Substitutions in a nanobody designed against a Vibrio mobile element protein

The starting design is a 125-residue nanobody that sits with all three CDR loops against a largely helical face of its target, a mobile element protein from Vibrio. Every structure and binding outcome described here is computed rather than measured.

Target sequence: MSDKELEVRPYDPLYKQNLKRKNLKLVTEAGYIPTCLAEFHYRIRKENHIIDFYPSTETWIIVSNDHTKPRFGMLSMIRFLDKI

Starting nanobody: EVQLVESGGGLVQPGGSLTLSCAASGFTISTEPMAWYRQAPGKKRELVAGIFVRGGTFYMDSVKGRFTISRDNAKNSVYLQMNSLRAEDTAVYYCATISGGSGYGDDGYKEDALWGQGTLVTVSS

The predicted pose of the binder on its target:
Amino acid sequence: MSDKELEVRPYDPLYKQNLKRKNLKLVTEAGYIPTCLAEFHYRIRKENHIIDFYPSTETWIIVSNDHTKPRFGMLSMIRFLDKI
Amino acid sequence: EVQLVESGGGLVQPGGSLTLSCAASGFTISTEPMAWYRQAPGKKRELVAGIFVRGGTFYMDSVKGRFTISRDNAKNSVYLQMNSLRAEDTAVYYCATISGGSGYGDDGYKEDALWGQGTLVTVSS
């Protein structure tokens, strides 16, 4: 048995997974159903917009235009989705 | 002119109830996600509860089951029903639109929330 089995560091994996779960629940409670593109990468399509977001870092991008600067905050993403 | 006005705060004993109201003018709340925040002395402002345009709600863990946010589009108003109040609920309560995100710099990623003036809730025996 290696020493690594005795030194568990759950904070990094648990933190990212817990934040992802919280933020995905928030998005679905807001009435949006994301498509999973990868473990921490999701997409919402609404009207003529494509939105990618990363629930573990709360980062989102409007992919459907040429100038994609990262934006922050799941509530701000939901506000954007609510208003288009 | 756009404005949010909170009311309904006051002094209440632990275990009591209060209903906070937030009247909007100059815009229609049915198209805005709305929230209640609170700020206790010496503490940072924290999100308490929110209601989305499509009707879904969310709450901070410490108020779940005790507080209920609601919206009345005919009165252009948002409410916070607070039950089973505790001393730690003492704060100034603010009604707000849910803010846009912060981005890098001020070049269009940032959206300002609209805030009310606040209403004080004191929970004390």
């Amino acid at each position: 048995m290696s020493d690594k089995e005795l030194e568990v560091r759950p904070y990094d994996p648990l933190y990212k997974q817990n934040l992802k779960r919280k933020n995905l629940k928030l998005v679905t409670e807001a009435g949006y159903i994301p498509t999973c593109l990868a473990e921490f990468h999701y997409r919402i399509r609404k009207e003529n917009h494509i939105i990618d977001f990363y629930p573990s870092t709360e980062t989102w991008i409007i992919v459907s235009n040429d100038h994609t600067k990262p934006r922050f905050g799941m509530l701000s993403m939901i506000r954007f989705l609510d208003k288009i | 002119e756009v404005q949010l006005v909170e009311s309904g705060g006051g002094l209440v004993q632990p275990g009591g109830s209060l209903t906070l109201s937030c009247a909007a003018s100059g815009f229609t709340i049915s198209t805005e996600p709305m929230a209640w925040y609170r700020q206790a002395p010496g503490k940072k402002r924290e999100l308490v509860a929110g209601i989305f345009v499509r009707g879904g709600t969310f709450y901070m863990d410490s108020v779940k089951g005790r507080f209920t946010i609601s919206r009345d589009n005919a009165k252009n108003s948002v409410y916070l029903q607070m039950n089973s109040l505790r001393a730690e609920d003492t704060a100034v309560y603010y009604c707000a639109t849910i803010s846009g995100g912060s981005g890098y710099g001020d070049d269009g990623y940032k959206e300002d929330a609209l805030w009310g003036q606040g209403t004080l809730v004191t929970v004390s025996s």

Numbering is sequential along each chain. In CDR2, Phe52 and Phe58 cover a hydrophobic patch around target Leu26 and Leu75, and Ile98 of CDR3 also meets Leu75. Salt bridges join binder Glu32 to target Arg79 and Lys83, binder Glu111 to Arg79, and binder Asp107 to target Lys69. Each trial modifies the best design so far, called the template, and is compared with it.

Trial 1 makes Y109Q in CDR3, where the tyrosine grazes target Arg71. Predicted affinity is lower. The variant cannot be placed reliably on the target, and so marginal a contact does not explain the loss.

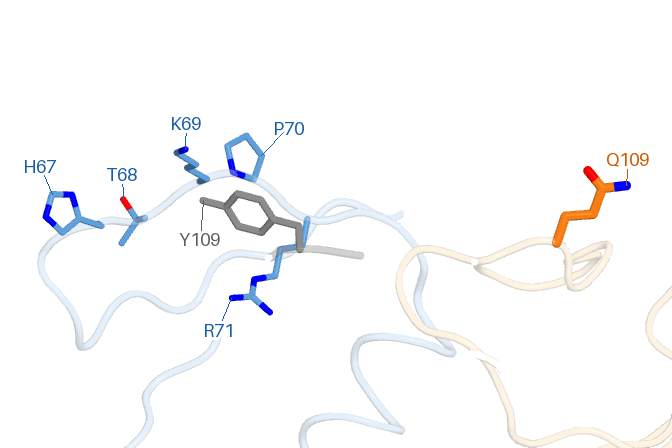
Y109Q overlaid on the template pose near target Pro70 and Arg71, with the old side chain gray, the new one orange and target residues blue. The close-ups each come from a single predicted structure, whose polar contacts are dashed; some don't hold up in repeat predictions, and the text doesn't count them.

Trial 2 tests T57Y at a CDR2 threonine that lightly touches target Glu29. The predicted effect is negative, and no dependable binding mode emerges. An aromatic ring may be too bulky here.

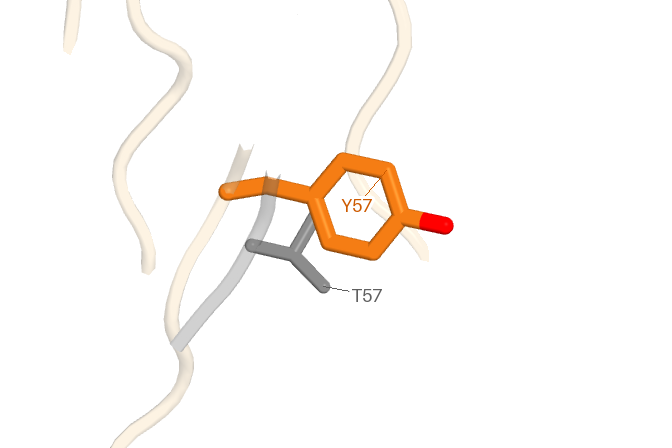
T57Y, with no target residue near enough to draw.

In trial 3, F58M replaces the CDR2 ring lying against target Leu26 and Leu75. The result is lower predicted affinity, with an uncertain pose. Methionine is hydrophobic, but its flexible chain probably covers the leucines less well than a rigid ring.

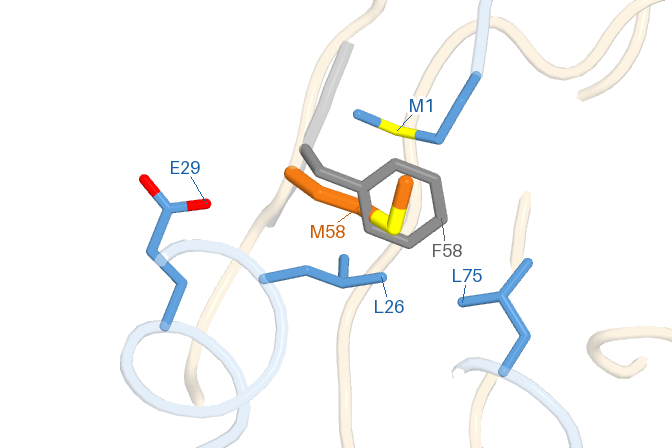
F58M with target Leu26, Glu29 and Leu75.

Trial 4 combines G56Q + Y104T. Gly56 in CDR2 just reaches target Glu29, while Tyr104 in CDR3 rests on target Pro70 and Phe72. The pair has a negative predicted effect and leaves the placement unresolved. Losing either glycine's backbone freedom or the aromatic packing could be responsible.

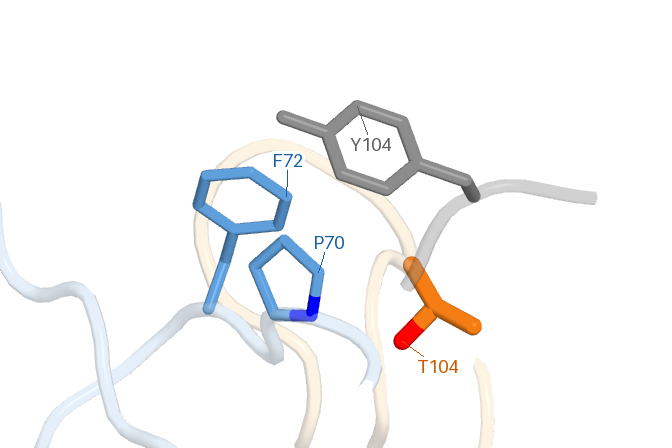
Y104T overlaid on the template pose beside target Pro70 and Phe72.

Trial 5 makes R54H + T57A in CDR2. Arg54 hydrogen-bonds to the backbone of target Gly31 and leans on target Tyr32, close to the like-charged target Lys46; Thr57 skims target Glu29. Predicted affinity is lower, without a reliable pose. Lost arginine contacts may outweigh any relief of repulsion, although the alanine could also contribute.

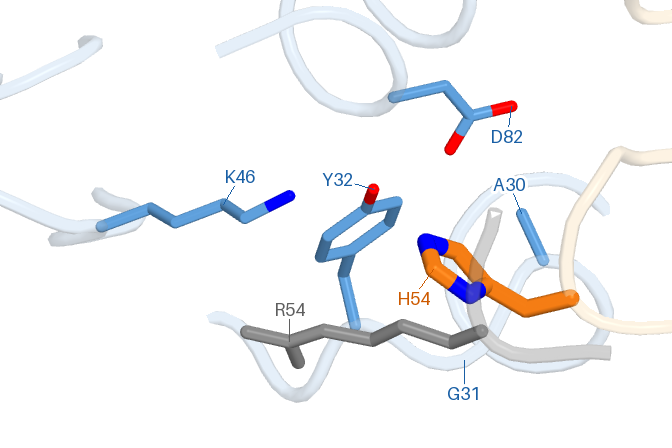
R54H with target Gly31, Tyr32 and Lys46.

Trial 6, F52M, alters the CDR2 ring nestled among target Leu26, Ala30, Leu75 and Ile78. Its predicted effect is negative. The complex is poorly defined, plausibly because a slender methionine cannot fill the space the ring occupies.

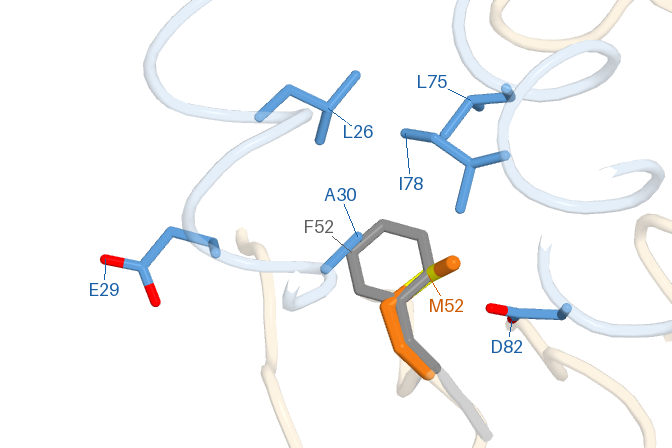
F52M overlaid on the template pose among target Leu26, Ala30, Leu75 and Ile78.

Trial 7 pairs P33I + R54Y. Pro33 in CDR1 lies against target Arg79, and Arg54 in CDR2 contacts target Gly31 and Tyr32 near Lys46. Predicted affinity is higher, and this variant becomes the template. Ile33 reaches target Ile78 as well as Arg79, whereas Tyr54 only brushes target Ala30. Binder Phe52 and Ile98 gain packing against target Glu29 and Arg79, respectively. A backbone hydrogen bond forms between binder Ser99 and target Ser76, while one between binder Val53 and target Asp82 disappears. Added nonpolar contact and reduced repulsion are both plausible causes, but neither substitution is tested alone.

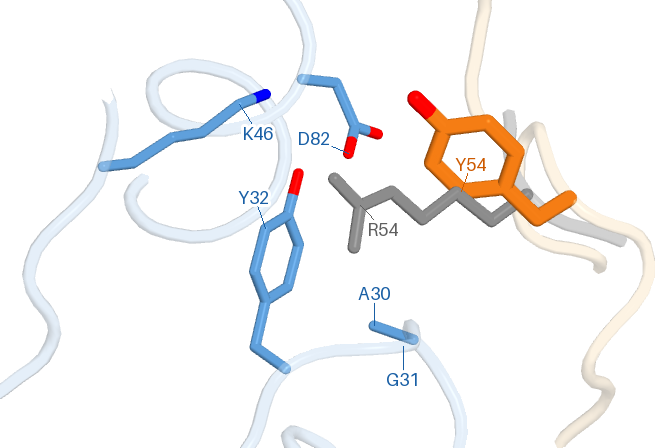
R54Y with target Ala30, Tyr32 and Lys46.

Trial 8 introduces T31W + G103W. Thr31 in CDR1 has a backbone hydrogen bond with target Lys83, and Gly103 in CDR3 grazes target Phe72. The predicted effect is strongly negative, and no credible pose results. One or both tryptophans may be too large to accommodate.

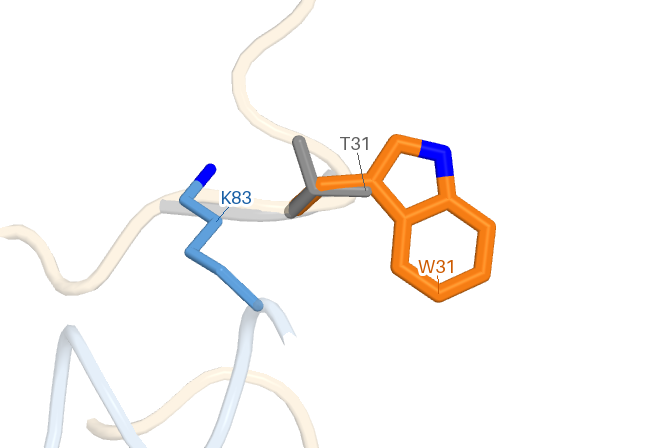
T31W overlaid on the template pose beside target Lys83.

Trial 9 makes G56Y, at the CDR2 glycine just touching target Glu29. Predicted affinity is much lower, and the placement is uncertain. Together with trial 4, this suggests that the loop needs glycine's small size or flexibility.

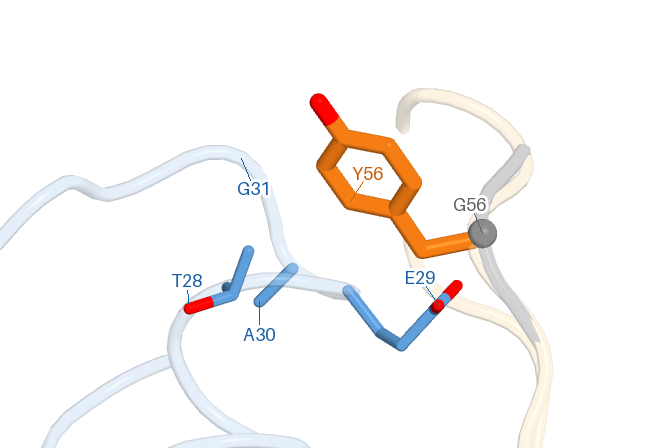
G56Y overlaid on the template pose near target Glu29 and Ala30.

Trial 10 makes G103V, at the CDR3 glycine just touching target Phe72. Predicted affinity is much higher, and the substitution is carried forward. The nanobody shifts, bringing Val103 onto target Leu26 and Leu75, while binder Gly101 forms backbone-to-backbone hydrogen bonds with target Met74, Leu75 and Ser76. Binder Ile98 loses its packing against target Arg79, and binder Ser99 its bond to Ser76. The compact valine probably extends the hydrophobic cluster and seats the loop at the start of a target helix, where backbone amides are free to bond.

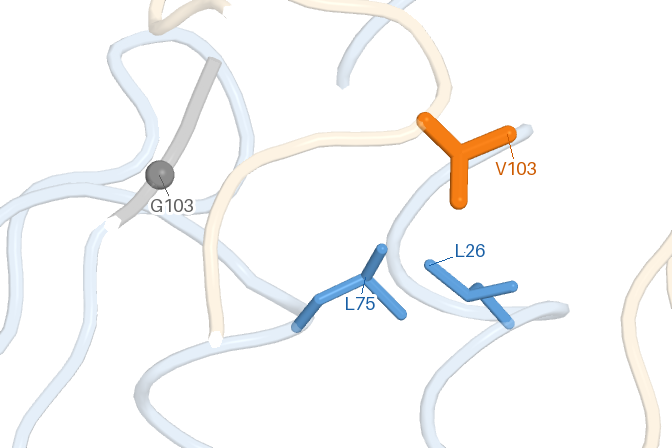
G103V with target Leu26 and Leu75, the earlier binder overlaid on the new pose.

In trial 11, S102D replaces a CDR3 serine that hydrogen-bonds to target Glu58. A large negative effect is predicted. In a shifted pose, Asp102 packs against target Phe72 and bonds with its backbone, and binder Val103 meets target Arg71. Binder Gly101 loses its bonds to target Met74 and Leu75, and binder Val53 its packing against target Asp82. Repulsion between the aspartate and Glu58 likely displaces the loop.

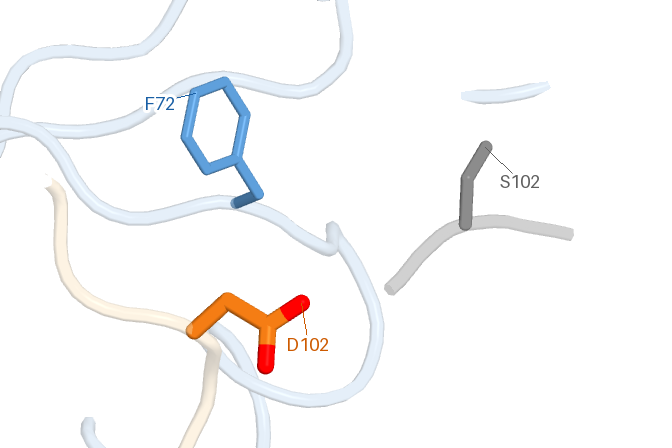
S102D with target Phe72, the earlier binder overlaid on the new pose.

Trial 12, F52Y, adds a hydroxyl to the CDR2 ring now surrounded by target Leu26, Glu29, Ala30, Leu75 and Ile78. Predicted affinity is far lower, with no trustworthy pose. This mostly nonpolar site may offer the hydroxyl neither room nor a bonding partner.

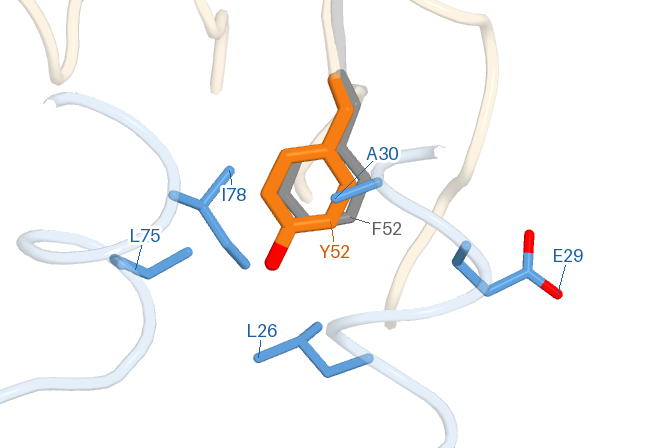
F52Y overlaid on the template pose among target Leu26, Ala30, Leu75 and Ile78.

Trial 13 tests K110N at a CDR3 lysine that skims target Ser76. The predicted effect is positive, and the variant becomes the template. Asn110 has no persistent partner on the target, so contacts do not explain the gain. Removing a positive charge near a face rich in lysine and arginine may help.

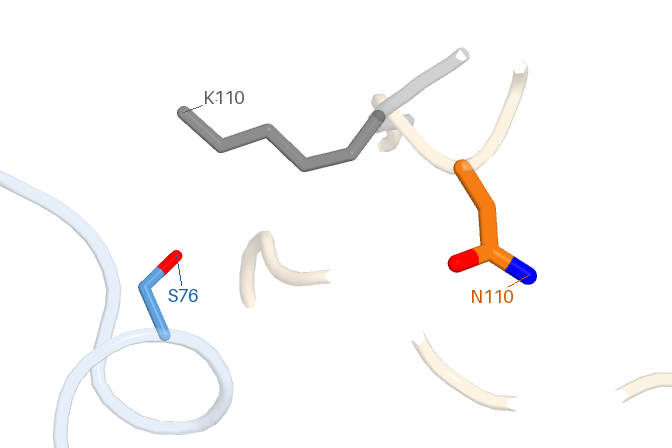
K110N with target Ser76.

Trial 14 combines F58M + Y109L. Phe58 in CDR2 still covers target Leu26 and Leu75, while Tyr109 in CDR3 now lacks a consistent target contact. The pair gives much lower predicted affinity and an ill-defined complex. Trial 3 points to the loss of Phe58, though trial 1 suggests Tyr109 may matter too.

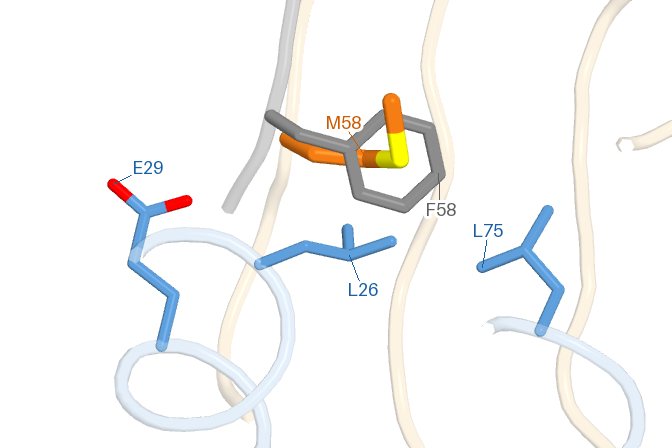
F58M with target Leu26, Glu29 and Leu75.

Trial 15 makes F52L, replacing the CDR2 ring held among target Leu26, Glu29, Ala30, Leu75 and Ile78. The predicted effect is strongly negative, and the nanobody finds no convincing position. Since methionine and tyrosine also fare poorly, the site appears to select for both a flat shape and a nonpolar edge.

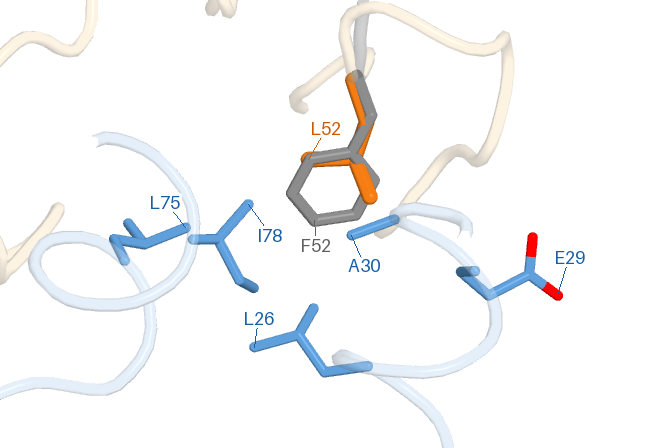
F52L overlaid on the template pose among target Leu26, Ala30, Leu75 and Ile78.

Trial 16 introduces G101A + Y104L in CDR3. Gly101 bonds to the target backbone from Met74 to Ser76, and Tyr104 now lies on target Lys22 and Leu26. Predicted affinity is far lower. The pose moves, Ala101 disengages, and Leu104 meets target Pro70. Binder Thr57, Ser102 and Val103 lose contacts with target Glu29, Glu58 and Leu26, respectively, while binder Glu32, Ile33 and Ser99 gain them with target Arg79, Ile78 and Ser76. The added methyl may obstruct the close backbone approach, but its effect cannot be separated from that of losing the ring.

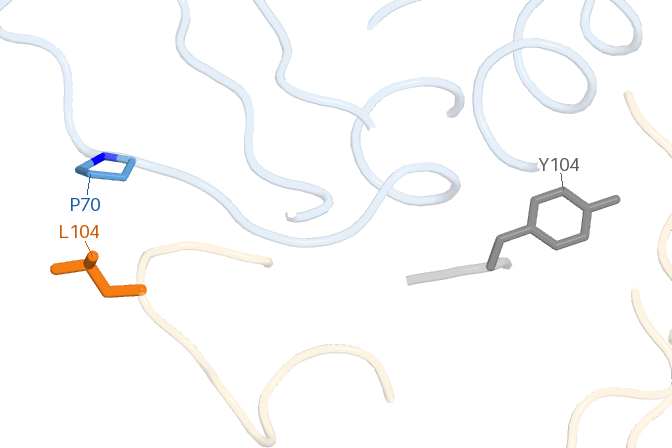
Y104L with target Pro70, the earlier binder overlaid on the new pose.

In trial 17, S99K replaces a CDR3 serine that brushes target Arg79. Predicted affinity is essentially unchanged, and the template is retained. Lys99 places a like charge near Arg79, but its flexible side chain may let solvent screen the repulsion.

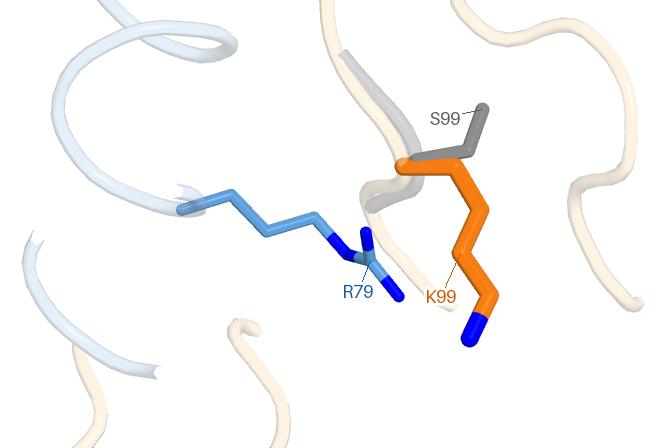
S99K with target Arg79.

Trial 18 makes S99D at the same serine beside target Arg79. Here the predicted effect is negative. Asp99 hydrogen-bonds to target Ser76 in a shifted pose, and binder Glu32, Ile33 and Tyr54 gain contacts with target Arg79, Ile78 and Glu29, respectively. However, binder Phe52 leaves target Leu75, and binder Thr57 and Gly101 lose bonds to target Glu29 and Met74. The new interactions apparently do not repay the disruption of central ones.

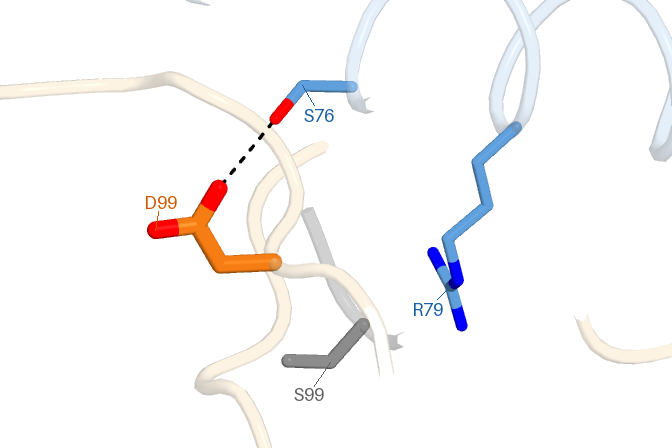
S99D with target Ser76 and Arg79.

Trial 19 tests Y54A in CDR2, where the tyrosine lightly touches target Ala30, Gly31, Tyr32, Lys46 and Asp82. The predicted effect is about neutral, so the template stays. Ala54 still grazes Ala30 and Gly31, binder Gly56 gains a backbone bond with target Glu29, and binder Tyr104 loses its packing against target Leu26. The ring at position 54 seems to contribute little.

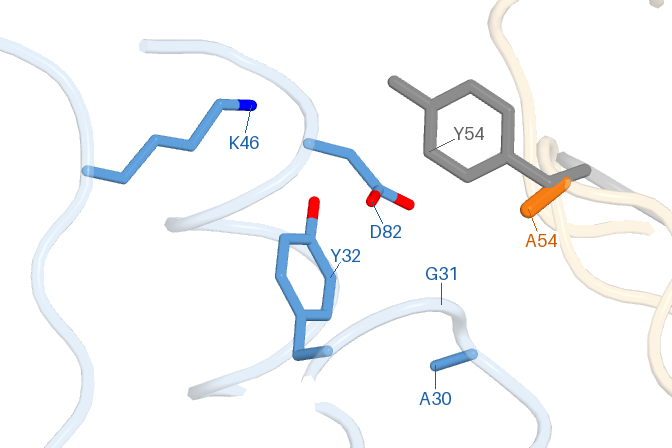
Y54A with target Ala30, Gly31 and Tyr32.

The best design overall is that of trial 13, carrying P33I + R54Y + G103V + K110N. Its predicted affinity is much higher than that of the start, and its interface is modelled with confidence.

Final nanobody: EVQLVESGGGLVQPGGSLTLSCAASGFTISTEIMAWYRQAPGKKRELVAGIFVYGGTFYMDSVKGRFTISRDNAKNSVYLQMNSLRAEDTAVYYCATISGGSVYGDDGYNEDALWGQGTLVTVSS

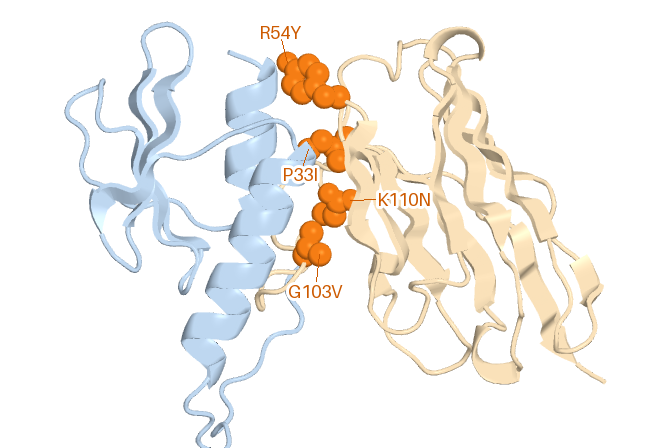
The final complex, with the target pale blue, the binder pale orange and side chains that differ from the start as orange spheres.

Against this target, the predictions favor a binder that covers target Leu26 and Leu75 with closely fitting nonpolar side chains: phenylalanines at 52 and 58 and a compact valine at 103, flanked by binder Ile98 and Tyr104. They also favor a CDR3 that presents Gly101 to the target backbone at Met74 to Ser76 and offers a small neutral hydrogen-bond donor, Ser102, to target Glu58. At the rim, binder Thr31 and Glu32 engage target Lys83, and binder Ile33 rests on target Arg79. Asparagine is preferred to lysine at binder position 110, while position 54 tolerates alanine and position 99 lysine. The predictions disfavor replacing either phenylalanine, adding bulk at binder positions 56 or 57, and placing aspartate at 99 or 102, even though the target face carries many positive charges.